# A nanobody against Staphylococcus aureus hypoxanthine-guanine phosphoribosyltransferase

A glutamate on a helix of this purine-salvage enzyme meets two aromatic rings and a glycine of the starting nanobody. Beside it, the nanobody's CDR2 loop pairs with a target strand, while CDR3 reaches past the helix. All structures and binding effects here are predicted by computer, and none is measured.

Target: MHNDLKEVLLTEEDIQNICKELGAQLTKDYQGKPLVCVGILKGSAMFMSDLIKRIDTHLSIDFMDVSSYHGGTESTGEVQIIKDLGSSIENKDVLIIEDILETGTTLKSITELLQSRKVNSLEIVTLLDKPNRRKADIEAKYVGKKIPDEFVVGYGLDYRELYRNLPYIGTLKPEVYSN

Starting nanobody: QVQLQESGGGLVQAGGSLRLSCAASGNTDGIFMMGWYRQAPGKERELVASIYGGILLLYADSVKGRFTISRDNAKNTVYLQMNSLKPEDTAVYYCAAKQPLKKLGPYLPEVTDDYWGQGTQVTVSS

Numbering runs sequentially along each chain, without an antibody scheme. Residues belong to the nanobody unless labelled as the target's. Each mutant is compared with the parent, the best design so far.

## CDR2 and its neighbors

What does Y59H do to a CDR2 tyrosine resting against target Q80?

Prediction: It is expected to reduce affinity sharply, and no reliable binding arrangement emerges. The smaller, more polar ring may cover Q80 less well.

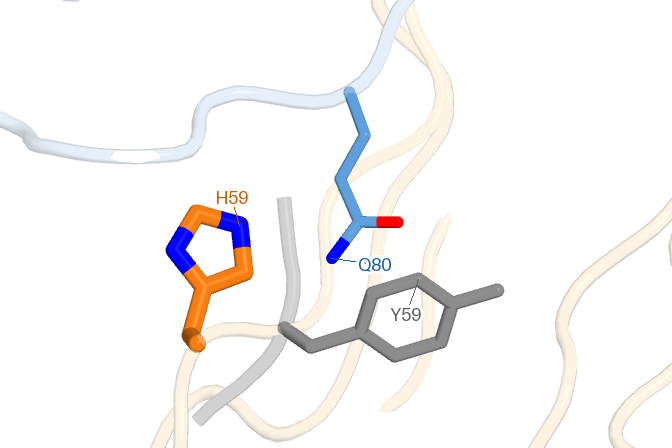
Y59H overlaid on the parent's pose near target Q80, with the old side chain gray, the new one orange and target residues blue. These views use one predicted model apiece and draw its polar contacts as dashes; a bond that most other predictions lack is treated as absent in the text.

Next door, L58 touches target I81. How does L58F fare?

Prediction: It comes out far behind. F58 makes no lasting target contact, and Y107 loses its backbone hydrogen bond with target L122. The rigid ring probably fits poorly where leucine sat.

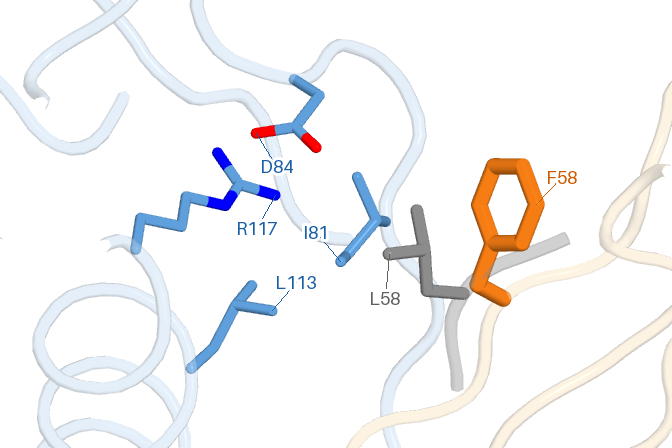
L58F with target I81, D84, L113 and R117.

G53 hydrogen-bonds through its backbone to target E112. What happens with G53L?

Prediction: The calculation strongly disfavors it. Leucine touches target K108, S109 and E112, but the hydrogen bond disappears and E110 nears the like-charged target E112. A side chain here may push the loop off the helix.

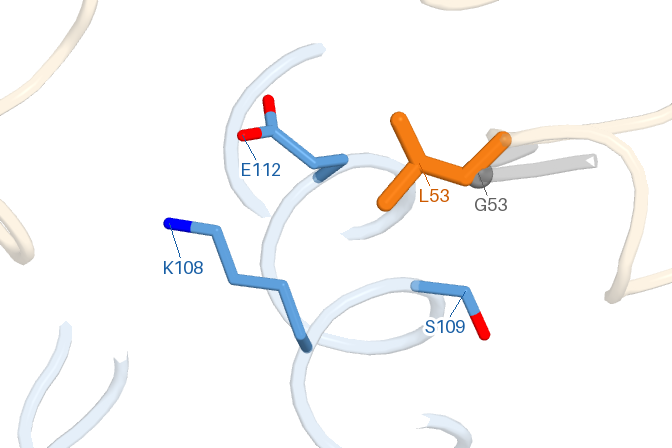
G53L with target K108, S109 and E112.

F32 in CDR1 touches target E112 and Y59 touches target Q80, while Y52 lies against target E112, L113 and S116 and hydrogen-bonds to target S109 and S116. What about F32Y+Y52D+Y59W?

Prediction: Binding is predicted to diminish greatly, with no dependable placement. Aspartate could repel target E112, though the three effects cannot be separated.

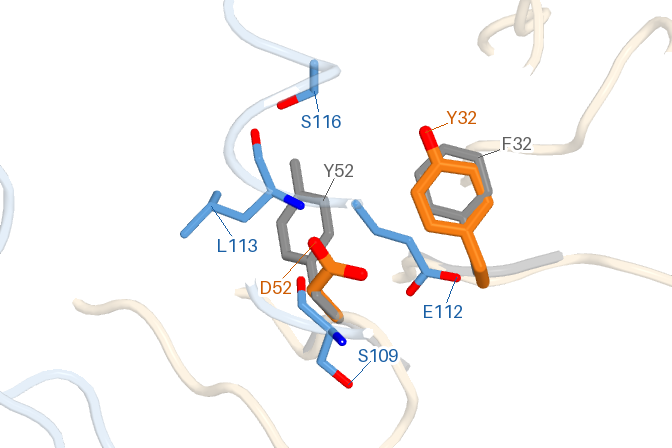
Y52D and F32Y overlaid on the parent's pose near target S109, E112, L113 and S116.

## CDR3 and CDR2 around the helix

P109 in CDR3 contacts target V119, N120 and S121. What follows from P109F?

Prediction: It is expected to enhance affinity and becomes the parent. F109 and L108 now lie against target Q115, although Y107 and L108 each lose a backbone hydrogen bond. Removing proline may let the loop settle, with a broad ring covering the glutamine.

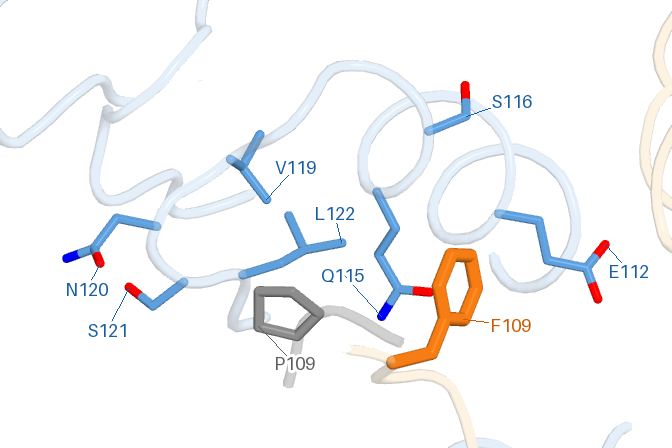
P109F with target Q115, V119, N120 and S121.

Y52 now touches target E112 and L113 and hydrogen-bonds to target S116. Y107 contacts target T111, I124 and I138 and hydrogen-bonds to target E123. How does Y52P+Y107F compare?

Prediction: It falls far behind. The nanobody shifts, P52 keeping only target L113 and F107 only target I138. Losing both hydroxyls and one ring may loosen two anchors at once.

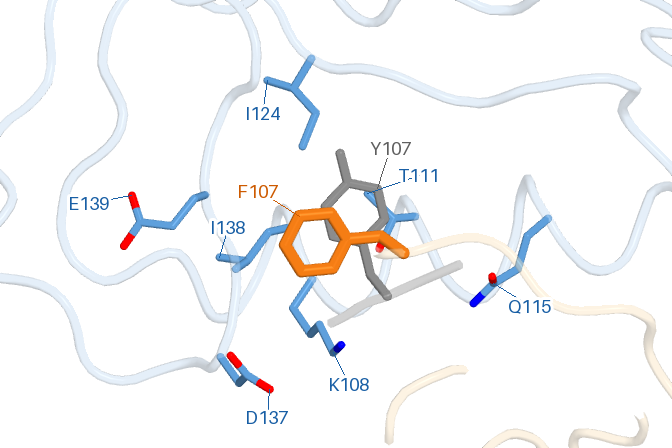
Y107F with target T111, I124, I138 and E139.

L56 nestles among target I81, S109, I110 and L113. L57 touches target Y69 and Q80 and pairs its backbone with target V79 and I81. What does L56I+L57N do?

Prediction: It is heavily disfavored, and the model cannot place it reliably. Isoleucine's branching may misfit the hydrophobic patch, or asparagine may support strand pairing poorly.

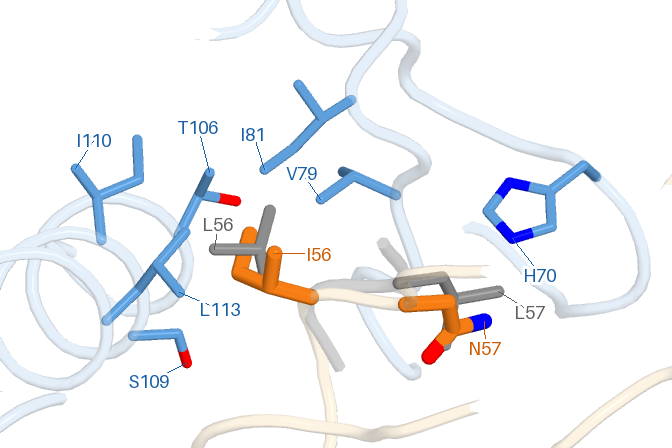
L56I and L57N with target V79, I81, I110 and L113.

What if Y52P+L56Y+Y107I alters both helix-facing CDR2 residues and the tyrosine against target I124 and I138?

Prediction: A steep drop in affinity is expected, with no trustworthy arrangement. Two rings vanish while another enters a possibly tight space, and no single cause is isolated.

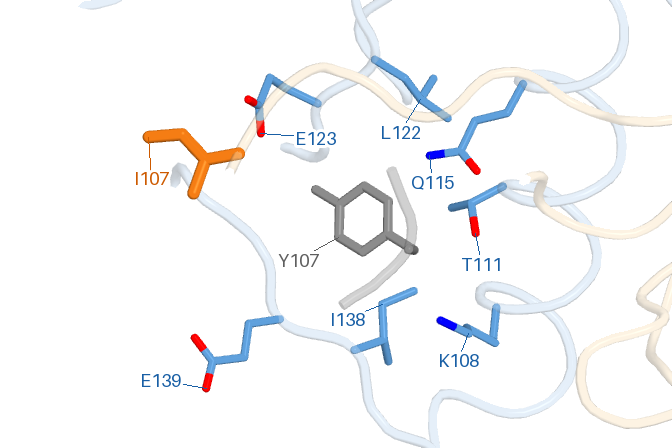
Y107I overlaid on the parent's pose near target T111, E123 and I138.

## Along the strand and helix

How does Y59G, removing the side chain against target Q80, turn out?

Prediction: It comes out far behind, lacking a credible placement. Together with Y59H, this suggests that tyrosine supports the interface more than its modest contact implies.

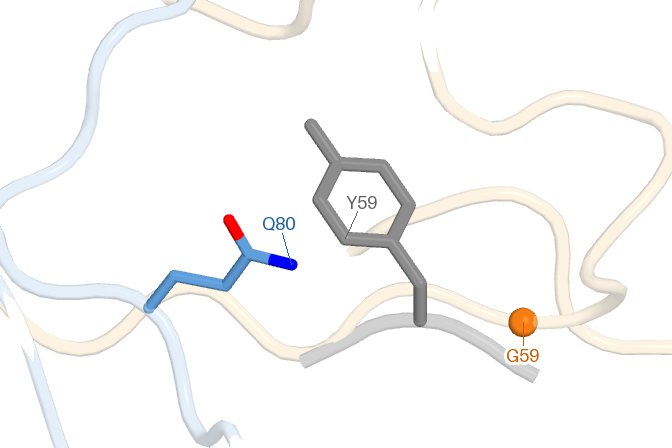
Y59G beside target Q80.

L56 sits between target I81 and L113, and K98 in CDR3 touches target S116. What is the effect of L56F+K98Q?

Prediction: Binding is predicted to diminish markedly, and no convincing complex forms. Phenylalanine may crowd the patch, but losing lysine's charge could also matter.

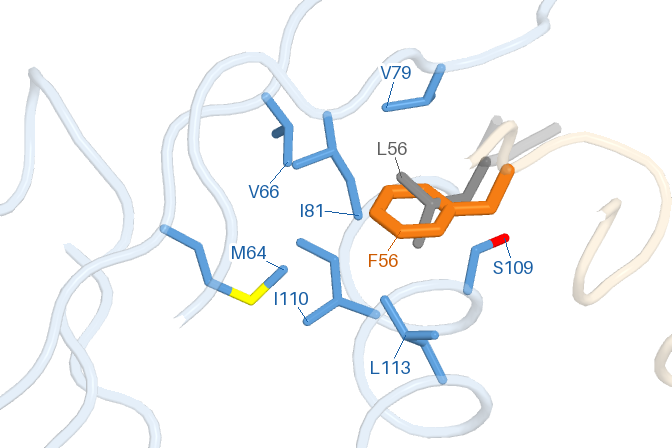
L56F with target V66, I81, I110 and L113.

What about Y52F+L56R, changing the hydrogen-bond partner of target S116 and the leucine against target I110?

Prediction: The calculation strongly disfavors the pair and finds no reliable fit. Burying arginine among hydrophobic side chains is probably costly, and the missing hydroxyl may add to that.

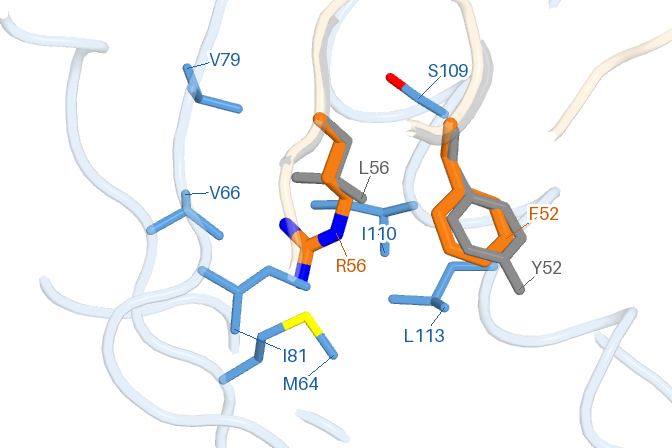
L56R and Y52F overlaid on the parent's pose near target I81, I110 and L113.

F32 rests on target E112, and L57 runs along the target strand at Q80. How does F32K+L57Y do?

Prediction: It is expected to reduce affinity greatly. K32 forms a salt bridge with target E112, and Y57 hydrogen-bonds to target E78 while keeping the strand pairing. However, the nanobody shifts and G53 loses its hydrogen bond. Exposed polar contacts may not repay that disturbance.

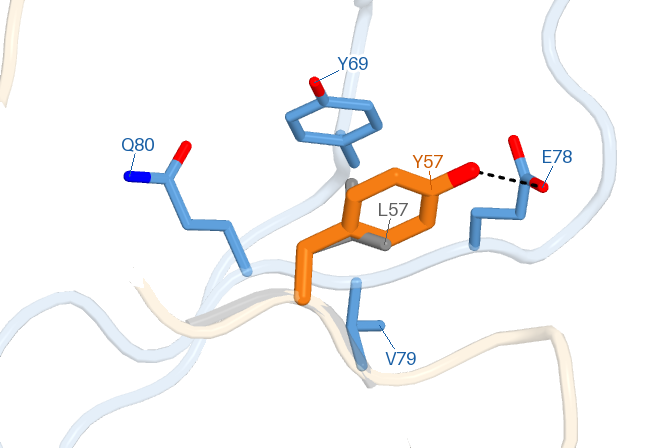
L57Y with target Y69, E78, V79 and Q80.

What does Y52N alone do to the ring spanning target E112, L113 and S116?

Prediction: It comes out behind. N52 touches only target L113, which L56 no longer reaches, and G53 loses its hydrogen bond. Tyrosine's bulk seems to help seat neighboring residues.

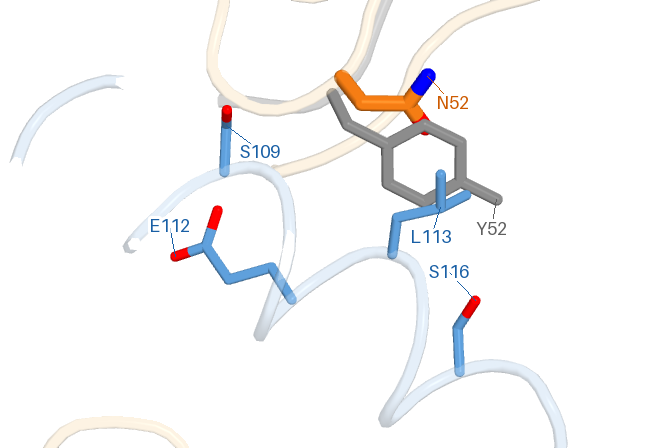
Y52N with target E112, L113 and S116.

## Across the three loops

D29 in CDR1 has no persistent target contact, while F32 touches target E112. What comes of D29S+F32Y?

Prediction: The pair is predicted to boost binding and is carried forward. Y32 keeps its contact and adds a hydrogen bond to target Q115, while S29 stays clear of the target. That bond or the removal of negative charge could be responsible.

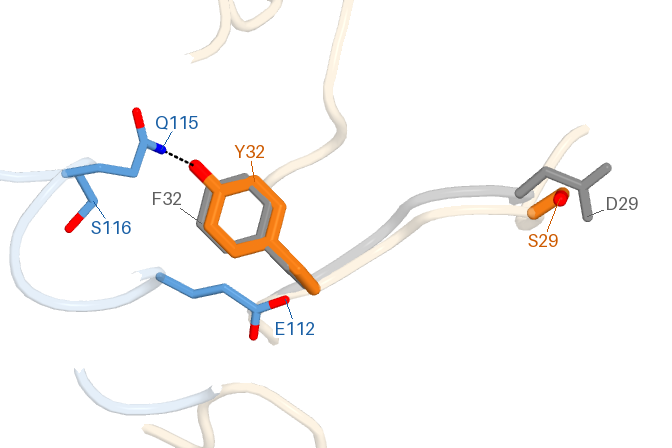
F32Y and D29S with target E112, Q115 and S116.

G54 grazes target E78, K98 touches target S116, and F109 covers target Q115. How does G54Y+K98T+F109N compare?

Prediction: It is strongly disfavored. Y54 still only brushes target E78, T98 loses contact, and N109 scarcely reaches target Q115, to which Y32 no longer hydrogen-bonds. Thinner coverage of the helix is one plausible cause.

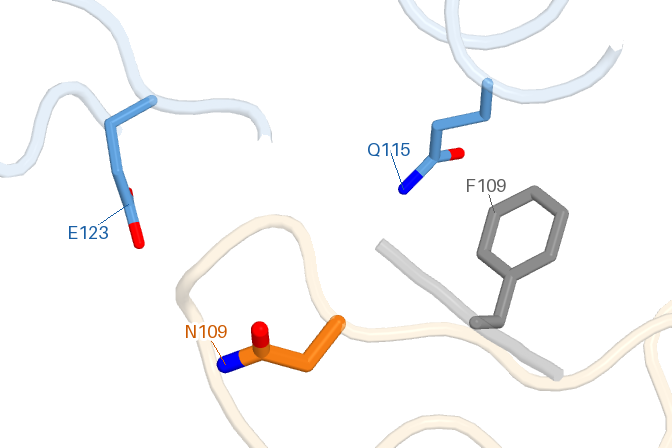
F109N near target Q115 and E123, with the parent overlaid on the mutant's pose.

I55 and L57 pair with the target strand, I55 also touches target T105 and S109, and L56 fills the hydrophobic patch. What happens with I55Y+L56G+L57Y?

Prediction: A large loss of affinity is expected, with no dependable arrangement. Glycine presumably empties the patch and loosens the strand, although either tyrosine could contribute.

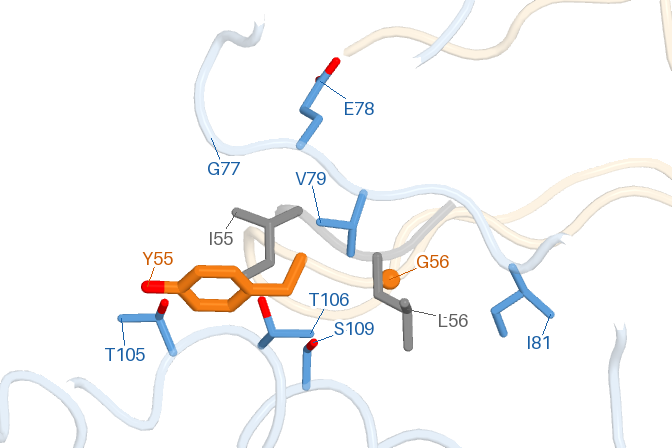
I55Y and L56G overlaid on the parent's pose near target V79, I81, T105 and S109.

Y32 touches target E112 and hydrogen-bonds to target Q115. In CDR3, P106 grazes target E123 and V111 grazes target Q115. What about Y32F+P106H+V111G?

Prediction: It comes out ahead and becomes the parent. F32 touches target E112 and S116, H106 hydrogen-bonds to target D137, and G111 makes no lasting contact. Y107 gains a backbone hydrogen bond to target Q115, while Y52 loses its bond to target S116. CDR3 may settle better, but the credit cannot be divided. The hydroxyl at 32 appears dispensable in this combination.

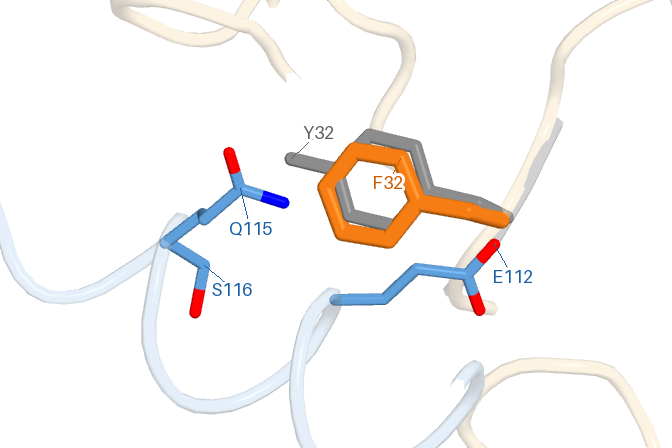
Y32F with target E112, Q115 and S116.

L57 now touches target H70, E78 and Q80, besides its backbone pairing. What does L57P do?

Prediction: It is predicted to diminish binding. P57 touches only target E78, both backbone pairings disappear, and Y59 leaves target Q80. Proline lacks an amide hydrogen, which probably breaks the shared sheet.

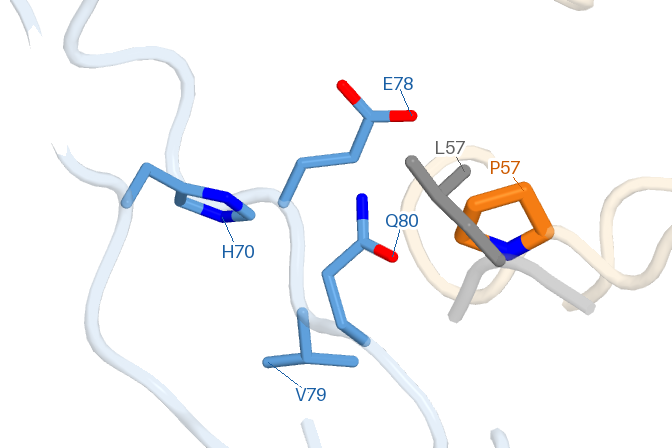
L57P with target H70, E78, V79 and Q80.

## The resulting complex

The best design carries D29S+P106H+P109F+V111G, with F32 restored. It comes out far ahead of the start in the prediction, and its interface is modelled with confidence.

Final nanobody: QVQLQESGGGLVQAGGSLRLSCAASGNTSGIFMMGWYRQAPGKERELVASIYGGILLLYADSVKGRFTISRDNAKNTVYLQMNSLKPEDTAVYYCAAKQPLKKLGHYLFEGTDDYWGQGTQVTVSS

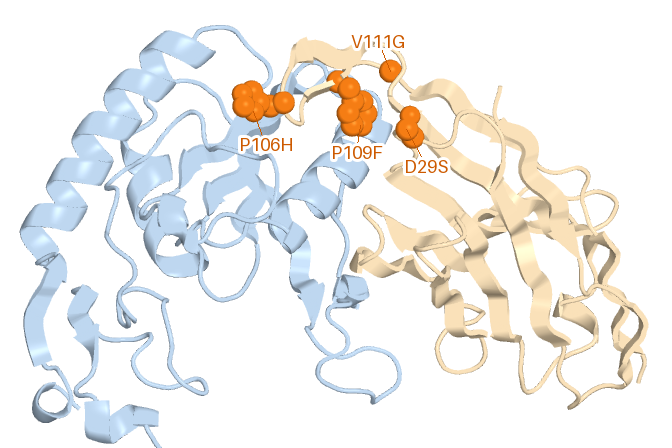
The final complex, with the target pale blue, the nanobody pale orange and side chains differing from the start as orange spheres.

## What this target wants

The predictions favor an intact CDR2 strand, with I55 and L57 pairing to target V79 and I81. They favor leucine at 56 against target I81, I110 and L113, though its replacements all came with other substitutions. Single substitutions support keeping G53 and Y52 against the helix, and L58 and Y59 beside the strand.

Elsewhere, they favor aromatic rings at 32 and 109 around target E112, Q115 and S116, and Y107 against target T111, I124 and I138. H106 offers a hydrogen bond to target D137, although its own contribution is unresolved.

The calculations argue against bulk at 53, proline at 57, a ring at 58, and smaller side chains at 52 or 59. New polar contacts appear to be a poor trade when they displace the nanobody from the helix.